The target is a flavodoxin domain-containing protein from Clostridium.

Target sequence: MEFKNRVLVYKSKYGSSKKYANWIKDELKCDIFEKDKISLKDLKRYDSIIYIGGVYSSSVKGFNSIIKNLDELKDKEIILIAVGSSLGNECEVNKIKEFNLKDNPKNIKLFYLRGGFDFENLKFFDKTAMKMLRNRLVNKDGVLTEEERFLLSCYEKPHDWTNKNNLKEILNYINRKSIKENNKIKIKC

Starting minibinder: MTEEEKEKLAEELLLDFIDSVNKNPEKVQKIFKRLKEYFSDEDIERFVDVATGILEDIKREKQ

A model of the two together, with the target as the first chain:
């Protein structure tokens, strides 16, 4: 019986993406690398790639290098984990999919995890984008939704919404495939 | 350049780009020249990603 060679790649030295990466590493026996410390040549040695990156304006940080080289990775399982500040409703997750997975590649499965929000520590262009969103909500005619009111309140102080339990769906997805493969082997035996 | 000055410049450049991208190629060229002067290549990649997302949102709202 052969185990899938799996690698976990994360982009961020500190923050929510690294926290989730370490929690997944504790649950799985796989190699782990920071994005800048693993090459495309090394990625090609694995059957399964879990990529975790922060989302800013729908873009998953550092994932461009994977998409640009997707033709060389089409035979691999790719699990993309977008870590963002919002609650991750269906509309928001669909925007992330459209931005990062424009051709809807069949070998990439996207999950969304909630990280944190610290408006004052956002850098440059991400901070401008969040300013524009805040202004749109403040100037909106009519009644804000509960989610919109909550988002506005989040600008006032730093927030950390990471939680190990948020990994349940992802780990169940990974584990279900592993159980399926083990059951196939047991049946043949 | 201070972090606050870079933040103000980032806002100026992003808003100018959104306003100019389909109308004024000379101003777009000037915006990228200034980006290269004050921001890293990684930050400029973020600029493009963020700007693209905003333009797509604007396009959807006008439909």
């Amino acid at each position: 019986m052969e185990f899938k060679n799996r690698v976990l790649v994360y982009k961020s030295k500190y923050g929510s993406s690294k926290k989730y990466a370490n929690w997944i590493k504790d649950e799985l026996k796989c190699d782990i690398f920071e994005k800048d410390k693993i090459s495309l040549k090394d990625l090609k040695r694995y059957d399964s790639i879990i990529y975790i990156g922060g989302v800013y304006s729908s873009s998953v940080k550092g994932f461009n290098s994977i998409i640009k080289n997707l033709d060389e990775l089409k035979d691999k399982e790719i699990i993309l984990i977008a870590v963002g500040s919002s609650l991750g409703n269906e509309c928001e997750v669909n925007k992330i999919k459209e931005f990062n997975l424009k051709d809807n590649p069949k070998n990439i499965k996207l999950f969304y995890l909630r990280g944190g929000f610290d408006f004052e520590n956002l850098k440059f262009f991400d901070k401008t984008a969040m300013k524009m969103l805040r202004n749109r909500l403040v100037n909106k005619d009519g009644v804000l939704t509960e989610e919109e009111r909550f988002l506005l309140s989040c600008y006032e102080k730093p927030h950390d919404w990471t939680n190990k339990n948020n990994l349940k769906e992802i780990l169940n997805y990974i584990n279900r495939k592993s159980i399926k493969e083990n059951n196939k082997i047991k049946i043949k035996c | 350049m201070t972090e606050e000055e870079k933040e103000k410049l980032a806002e100026e450049l992003l808003l100018d780009f959104i306003d100019s991208v389909n109308k004024n190629p000379e101003k777009v060229q000037k915006i990228f020249k200034r980006l290269k002067e004050y921001f890293s290549d990684e930050d400029i990649e973020r600029f493009v990603d963020v700007a693209t997302g905003i333009l797509e949102d604007i396009k959807r709202e006008k439909q």

All structures and outcomes here come from comparing computed predictions, and none is measured.

## Candidate 1

Q: The binder's Glu3 pairs with target Lys123 and touches Phe124, while its loop residue Phe39 rests on target Phe124 and Phe125. Do arginine in place of Glu3 and isoleucine in place of Phe39 compromise binding?

A: Yes, predicted binding is severely compromised, and the starting design stays. No reliable complex emerges. Reversing the charge beside a lysine, removing an aromatic ring, or both could be responsible.

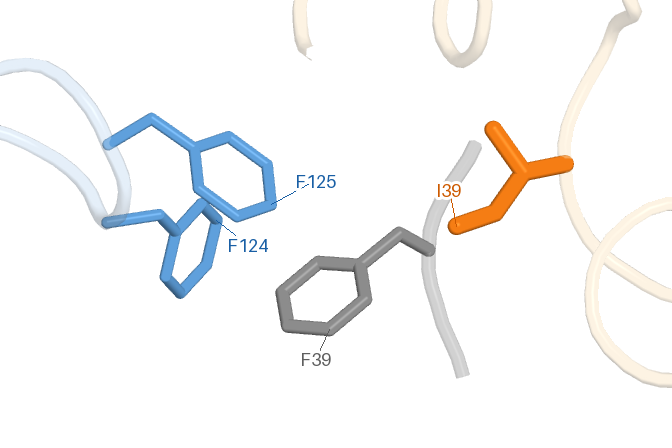
Isoleucine (orange) in place of Phe39 (gray), overlaid on the earlier pose beside target Phe124 and Phe125 (blue). Only one of the repeated predictions is pictured each time, with dashes for its possible hydrogen bonds; some don't hold up in repeat predictions, and the text doesn't count them.

## Candidate 2

Q: In binder helix 3, Arg46 bonds to target Tyr56, Ser59 and Asp126, Phe47 touches Phe125, Asp49 meets Ser59 and Phe99, and Arg60 pairs with Glu98 near Lys95. Is binding lost with leucine in place of Arg46, histidine in place of Phe47, serine in place of Asp49 and glutamine in place of Arg60?

A: Yes, modelled binding declines sharply, and the mutations are dropped. The binder's placement becomes uncertain, perhaps because salt bridges and nonpolar packing are disturbed together.

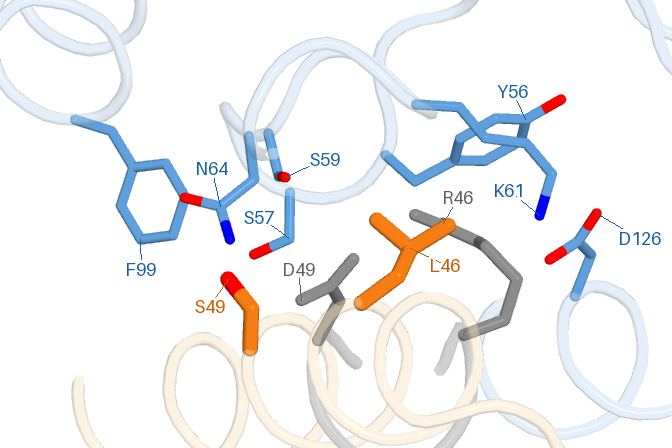
Leucine in place of Arg46 and serine in place of Asp49, with target Tyr56, Ser59, Phe99 and Asp126.

## Candidate 3

Q: Consider proline in place of Leu14, which lies in binder helix 1 against target Thr128. Does it raise, lower or preserve binding?

A: It greatly lowers predicted binding, so leucine stays. No convincing bound structure is found. Proline cannot donate a backbone hydrogen bond and probably distorts the helix.

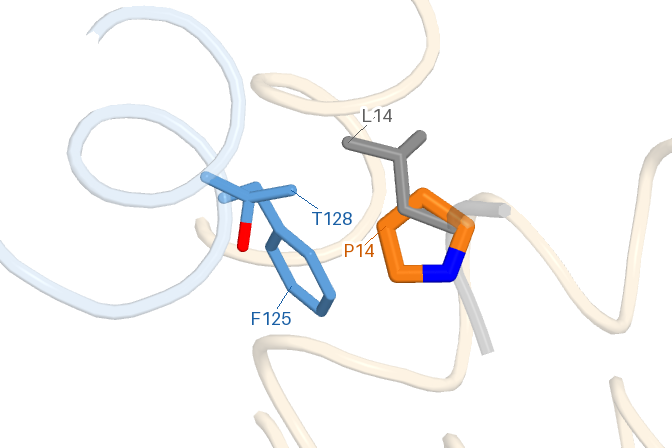
Proline in place of Leu14, overlaid on the earlier pose near target Phe125 and Thr128.

## Candidate 4

Q: Binder Ala10 and Phe39 touch target Phe124 and Phe125, Glu11 meets Thr128 and Lys131, and Ile54 touches Met132. With leucine in place of Ala10 and Ile54, and glutamine in place of Glu11 and Phe39, is the binder at least as good as the starting design?

A: No, it falls far short in the prediction and is discarded. It has no dependable docking position. Crowding at position 10 or polarity at 39 might spoil the fit around the target's rings, but neither is tested alone.

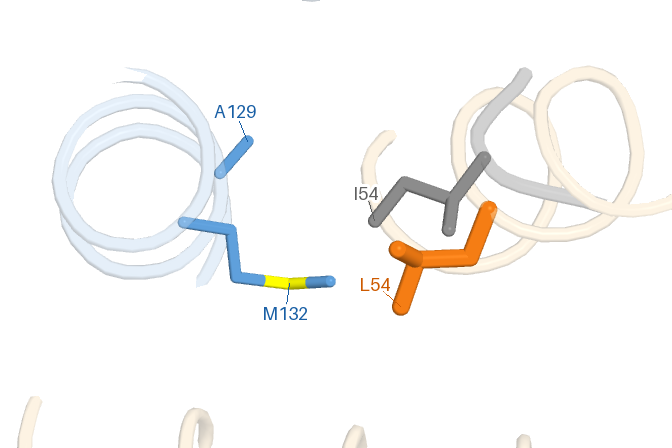
Leucine in place of Ile54, overlaid on the earlier pose beside target Ala129 and Met132.

## Candidate 5

Q: Glu11, in binder helix 1, touches target Thr128 and forms a salt bridge with Lys131. Does aspartate in place of Glu11 help, hurt or make no difference?

A: It helps predicted binding, giving the best design so far. Asp11 keeps those contacts, hydrogen-bonds to Thr128 and lies against Lys131. Binder Glu7 also gains a salt bridge to Lys131, while Glu3 loses its bridge to Lys123. The shorter side chain seems to position the same charge more usefully.

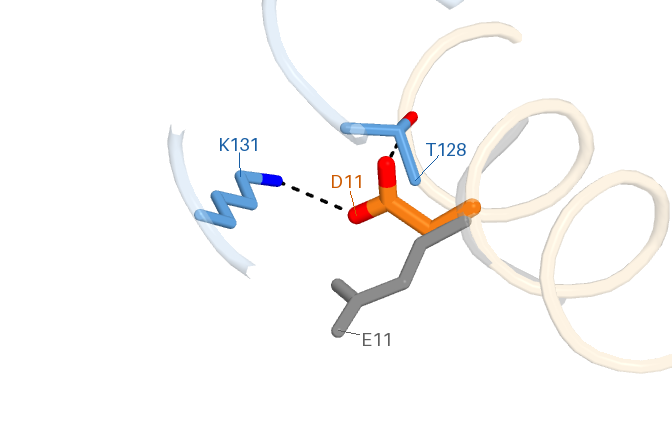
Aspartate in place of Glu11, with target Thr128 and Lys131.

## Candidate 6

Q: Val28, in binder helix 2, makes no lasting contact with the target. Could alanine in place of Val28 boost affinity?

A: No, computed affinity stays about level, and valine is retained. Alanine makes no lasting contact either, which probably explains the indifference.

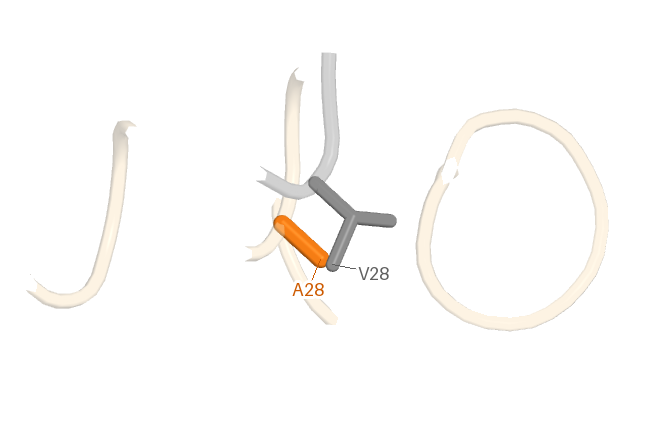
Alanine in place of Val28, with no target residue near enough to show.

## Candidate 7

Q: In binder helix 3, Arg46 hydrogen-bonds to target Ser59 and the Tyr56 backbone and pairs with Asp126, close to Lys61. Binder Val50 touches target Phe125. Do threonine in place of Arg46 and alanine in place of Val50 compromise binding?

A: No, they strengthen predicted binding, and both carry forward. Thr46 hydrogen-bonds to target Lys13 and fits against Phe125 and Asp126, while Ala50 still touches Phe125. Binder Glu45 and Asp49 gain salt bridges to target Lys61, though Glu42 loses its bridge to Lys11. Removing arginine plausibly relieves repulsion from Lys61, but the smaller residue at 50 may also contribute.

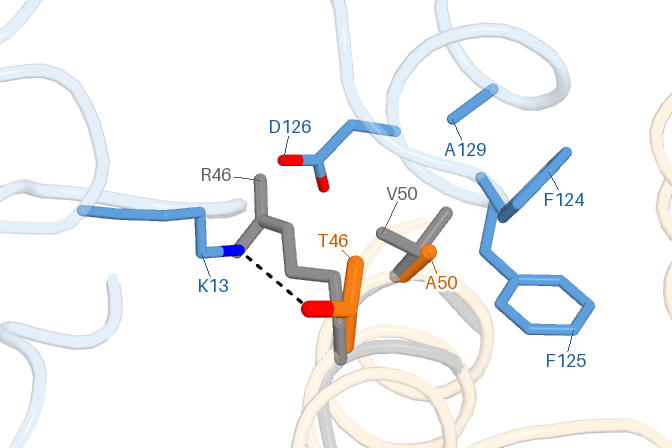
Threonine in place of Arg46 and alanine in place of Val50, with the old binder overlaid on the new pose near target Lys13, Phe125 and Asp126.

## Candidate 8

Q: Glu56, in binder helix 3, only grazes target Phe99. Is binding lost with lysine in place of Glu56?

A: No, modelled binding is roughly preserved, though the mutation is not adopted. Lys56 leans on Phe99, but apparently neither this contact nor the charge matters much.

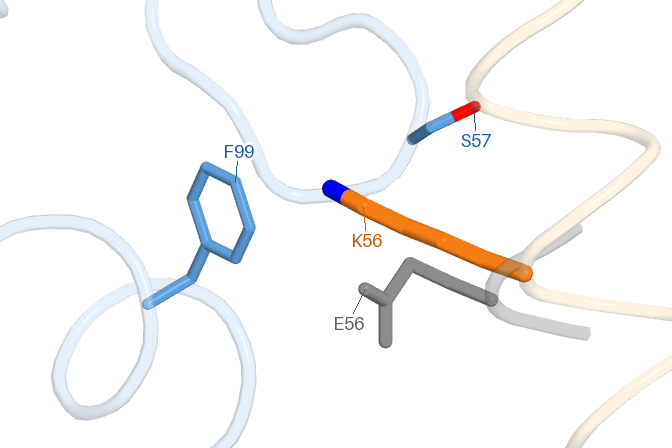
Lysine in place of Glu56, with target Ser57 and Phe99.

## Candidate 9

Q: Binder Glu7 touches target Phe124 and pairs with Lys127 and Lys131, while Leu35, in helix 2, touches Phe125. Consider alanine in place of Glu7 and valine in place of Leu35. Do they raise, lower or preserve binding?

A: They roughly preserve predicted binding, so candidate 7 remains the best design so far. Ala7 and Val35 keep the phenylalanine contacts, and the binder's Gly53 backbone gains a hydrogen bond to target Ser57. The lost salt bridges seem dispensable, or else compensated.

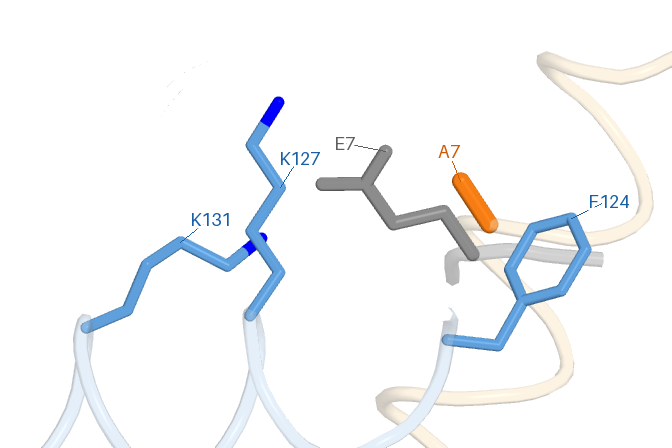
Alanine in place of Glu7, with target Phe124, Lys127 and Lys131.

## Candidate 10

Q: Binder Glu7 meets target Phe124, Lys127 and Lys131, Gln29 has no regular partner, Leu35 touches Phe125, and Thr46 meets Lys13, Phe125 and Asp126. With aspartate in place of Glu7, alanine in place of Gln29, valine in place of Leu35 and arginine in place of Thr46, does the binder match the best design so far?

A: No, its computed binding falls short, and it is set aside. Asp7 touches Phe124 and bonds to its backbone but forms no salt bridges. Ala29 has no partner, Val35 still touches Phe125, and binder Leu14 leaves that ring. Arg46 pairs with Asp126 but sits near target Lys13 and Lys61, so repulsion may contribute.

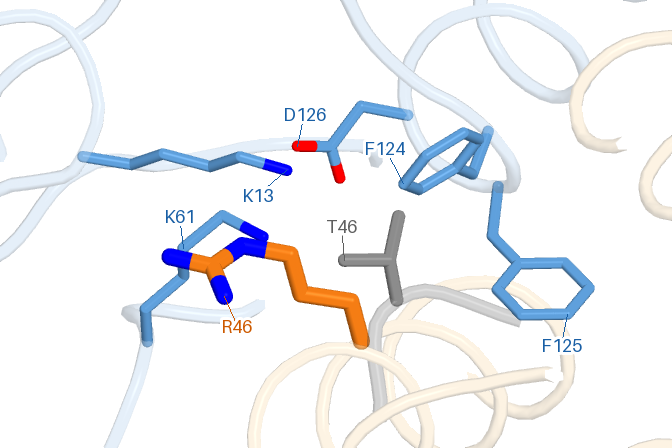
Arginine in place of Thr46, with target Lys13, Lys61 and Asp126.

## Candidate 11

Q: Binder Glu7 again starts against target Phe124, Lys127 and Lys131, and Thr46 against Lys13, Phe125 and Asp126. Taken as a pair, are aspartate in place of Glu7 and arginine in place of Thr46 helpful, harmful or neutral?

A: They hurt predicted binding, and neither is kept. Asp7 merely brushes Phe124, and binder Leu14 again leaves Phe125. Arg46 bonds to the Phe124 backbone and lies against target Lys13, Lys123 and Asp126. The pair suffices for a loss, possibly because arginine sits among lysines, though aspartate may share the blame.

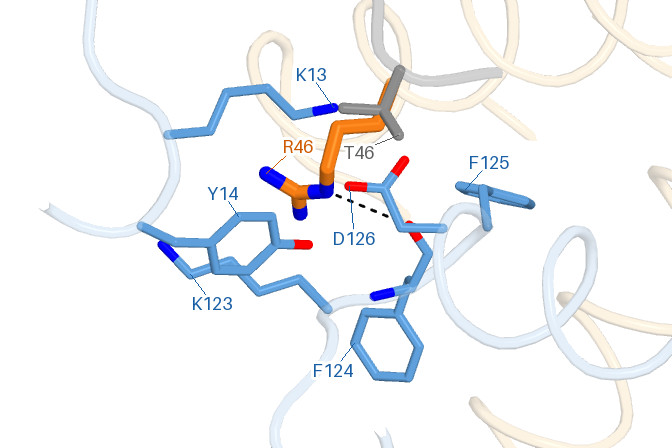
Arginine in place of Thr46, with target Lys13, Lys123, Phe124 and Asp126.

## Candidate 12

Q: Binder Glu3 skims target Phe124, and Glu7 meets Phe124, Lys127 and Lys131. In helix 3, Ile54 touches target Ala129 and Met132, and Asp57 just reaches Arg136. Could asparagine in place of Glu3, alanine in place of Glu7, methionine in place of Ile54 and valine in place of Asp57 boost affinity?

A: Yes, affinity is expected to rise, and this becomes the best design so far. Asn3 still skims Phe124, Ala7 rests on it, Met54 keeps isoleucine's partners, and Val57 reaches target Leu133. Binder Leu14 shifts from Phe125 to Ala129, Ile18 meets Met132, and the Gly53 backbone bonds to Ser57, while Thr46 leaves Phe125. Broader nonpolar packing along the target helix is a likely cause, though no single mutation can be credited.

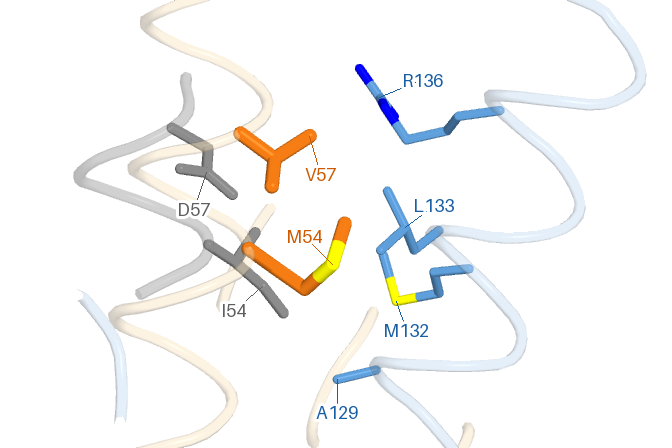
Methionine in place of Ile54 and valine in place of Asp57, with target Ala129, Met132, Leu133 and Arg136.

## Candidate 13

Q: Binder Asp11 bonds to target Thr128 and Lys131, Leu14 touches Thr128 and Ala129, Asp49 pairs with Lys13 and Lys61, and Ile58 touches Arg136. Is binding compromised by serine in place of Asp11, phenylalanine in place of Leu14, tryptophan in place of Asp49 and valine in place of Ile58?

A: Yes, predicted binding suffers badly, and candidate 12 stands. The complex is too uncertain to read contacts from. Lost acidic partners for the target's lysines and added bulk are both plausible causes.

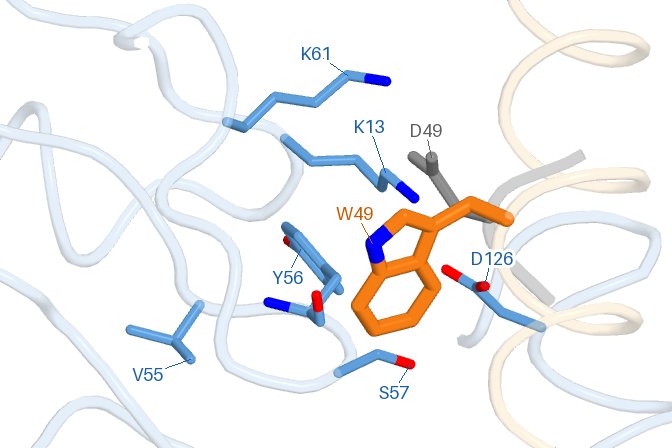
Tryptophan in place of Asp49, overlaid on the earlier pose near target Lys13, Tyr56 and Lys61.

## Candidate 14

Q: Binder Leu35 touches target Phe125, and Glu61, late in helix 3, pairs with target Arg136. Is binding lost with glutamine in place of Leu35 and phenylalanine in place of Glu61?

A: Yes, modelled binding drops steeply, and both are rejected. No clear binding arrangement remains. A polar amide probably suits Phe125 poorly, and phenylalanine cannot supply the salt bridge.

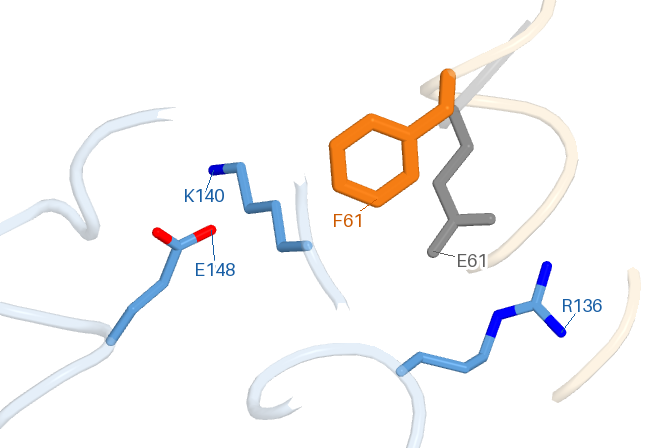
Phenylalanine in place of Glu61, overlaid on the earlier pose near target Arg136, Lys140 and Glu148.

## Candidate 15

Q: In binder helix 3, Glu42 has no consistent partner, Ala50 touches target Phe125, and Ile58 and Glu61 engage Arg136. Consider glutamine in place of Glu42, arginine in place of Ala50, phenylalanine in place of Ile58 and aspartate in place of Glu61. Do they raise, lower or preserve binding?

A: They markedly lower computed binding, and none carries forward. The binder cannot be placed reliably. Arginine may be too large and charged for a site that accepts alanine or valine, although the other mutations could matter too.

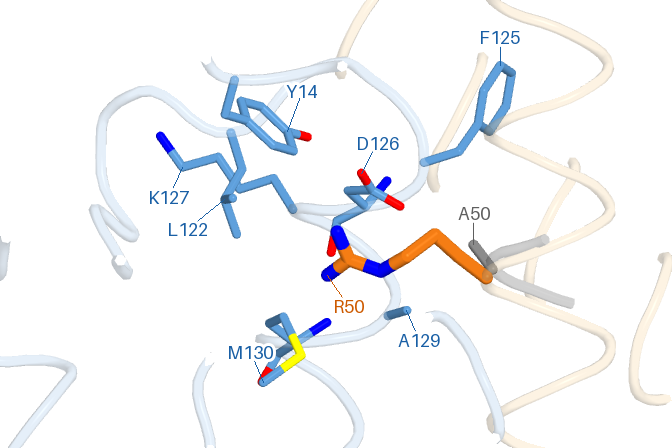
Arginine in place of Ala50, overlaid on the earlier pose near target Phe125, Asp126 and Ala129.

## Candidate 16

Q: Binder Phe39 rests on target Phe124 and Phe125, while Thr52 hardly reaches Ser57. With leucine in place of Phe39 and isoleucine in place of Thr52, does the binder clear the bar set by the best design so far?

A: No, predicted binding falls far short, and neither mutation stays. No trustworthy complex forms. Every candidate replacing Phe39 fares badly, suggesting that its ring matters, though it is never mutated alone.

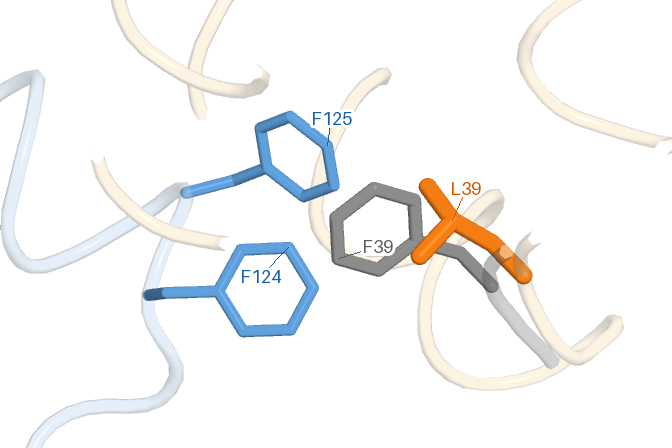
Leucine in place of Phe39, with target Phe124 and Phe125.

## What the predictions favor

Candidate 12 is the best overall, with a confidently modelled interface and far better predicted binding than the start. It carries Asn3, Ala7, Asp11, Thr46, Ala50, Met54 and Val57.

Final sequence: MTNEEKAKLADELLLDFIDSVNKNPEKVQKIFKRLKEYFSDEDIETFVDAATGMLEVIKREKQ

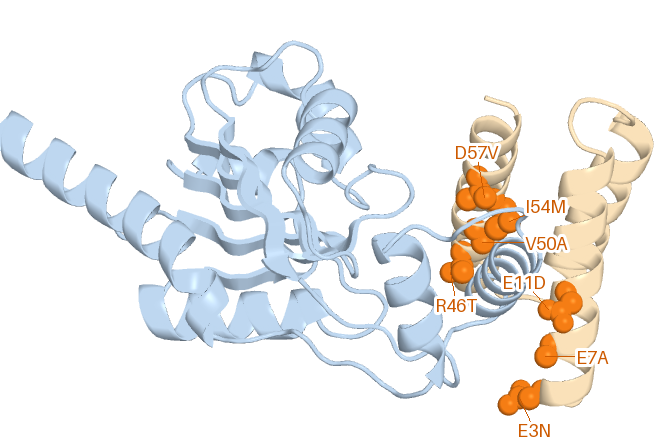
The final complex, with the target pale blue, the binder pale orange and the mutated side chains as orange spheres.

The predictions favor a nonpolar cradle for target Phe124 and Phe125: aromatic binder residues at 39 and 47, an aliphatic one at 35, and small ones at 10 and 50. Binder Leu14, Leu15, Ile18, Met54 and Val57 extend this surface over target Ala129, Met132 and Leu133.

Around it, they favor acids facing the target's positive charges: binder Asp11 for Lys131, Asp49 for Lys13 and Lys61, and Glu61 for Arg136. Small, neutral threonine appears to suit position 46.

They disfavor proline at 14. On the less direct evidence of combined mutations, they also disfavor arginine at 46 or 50, a polar residue at 35, replacing Phe39, and removing the acids at 11, 49 and 61.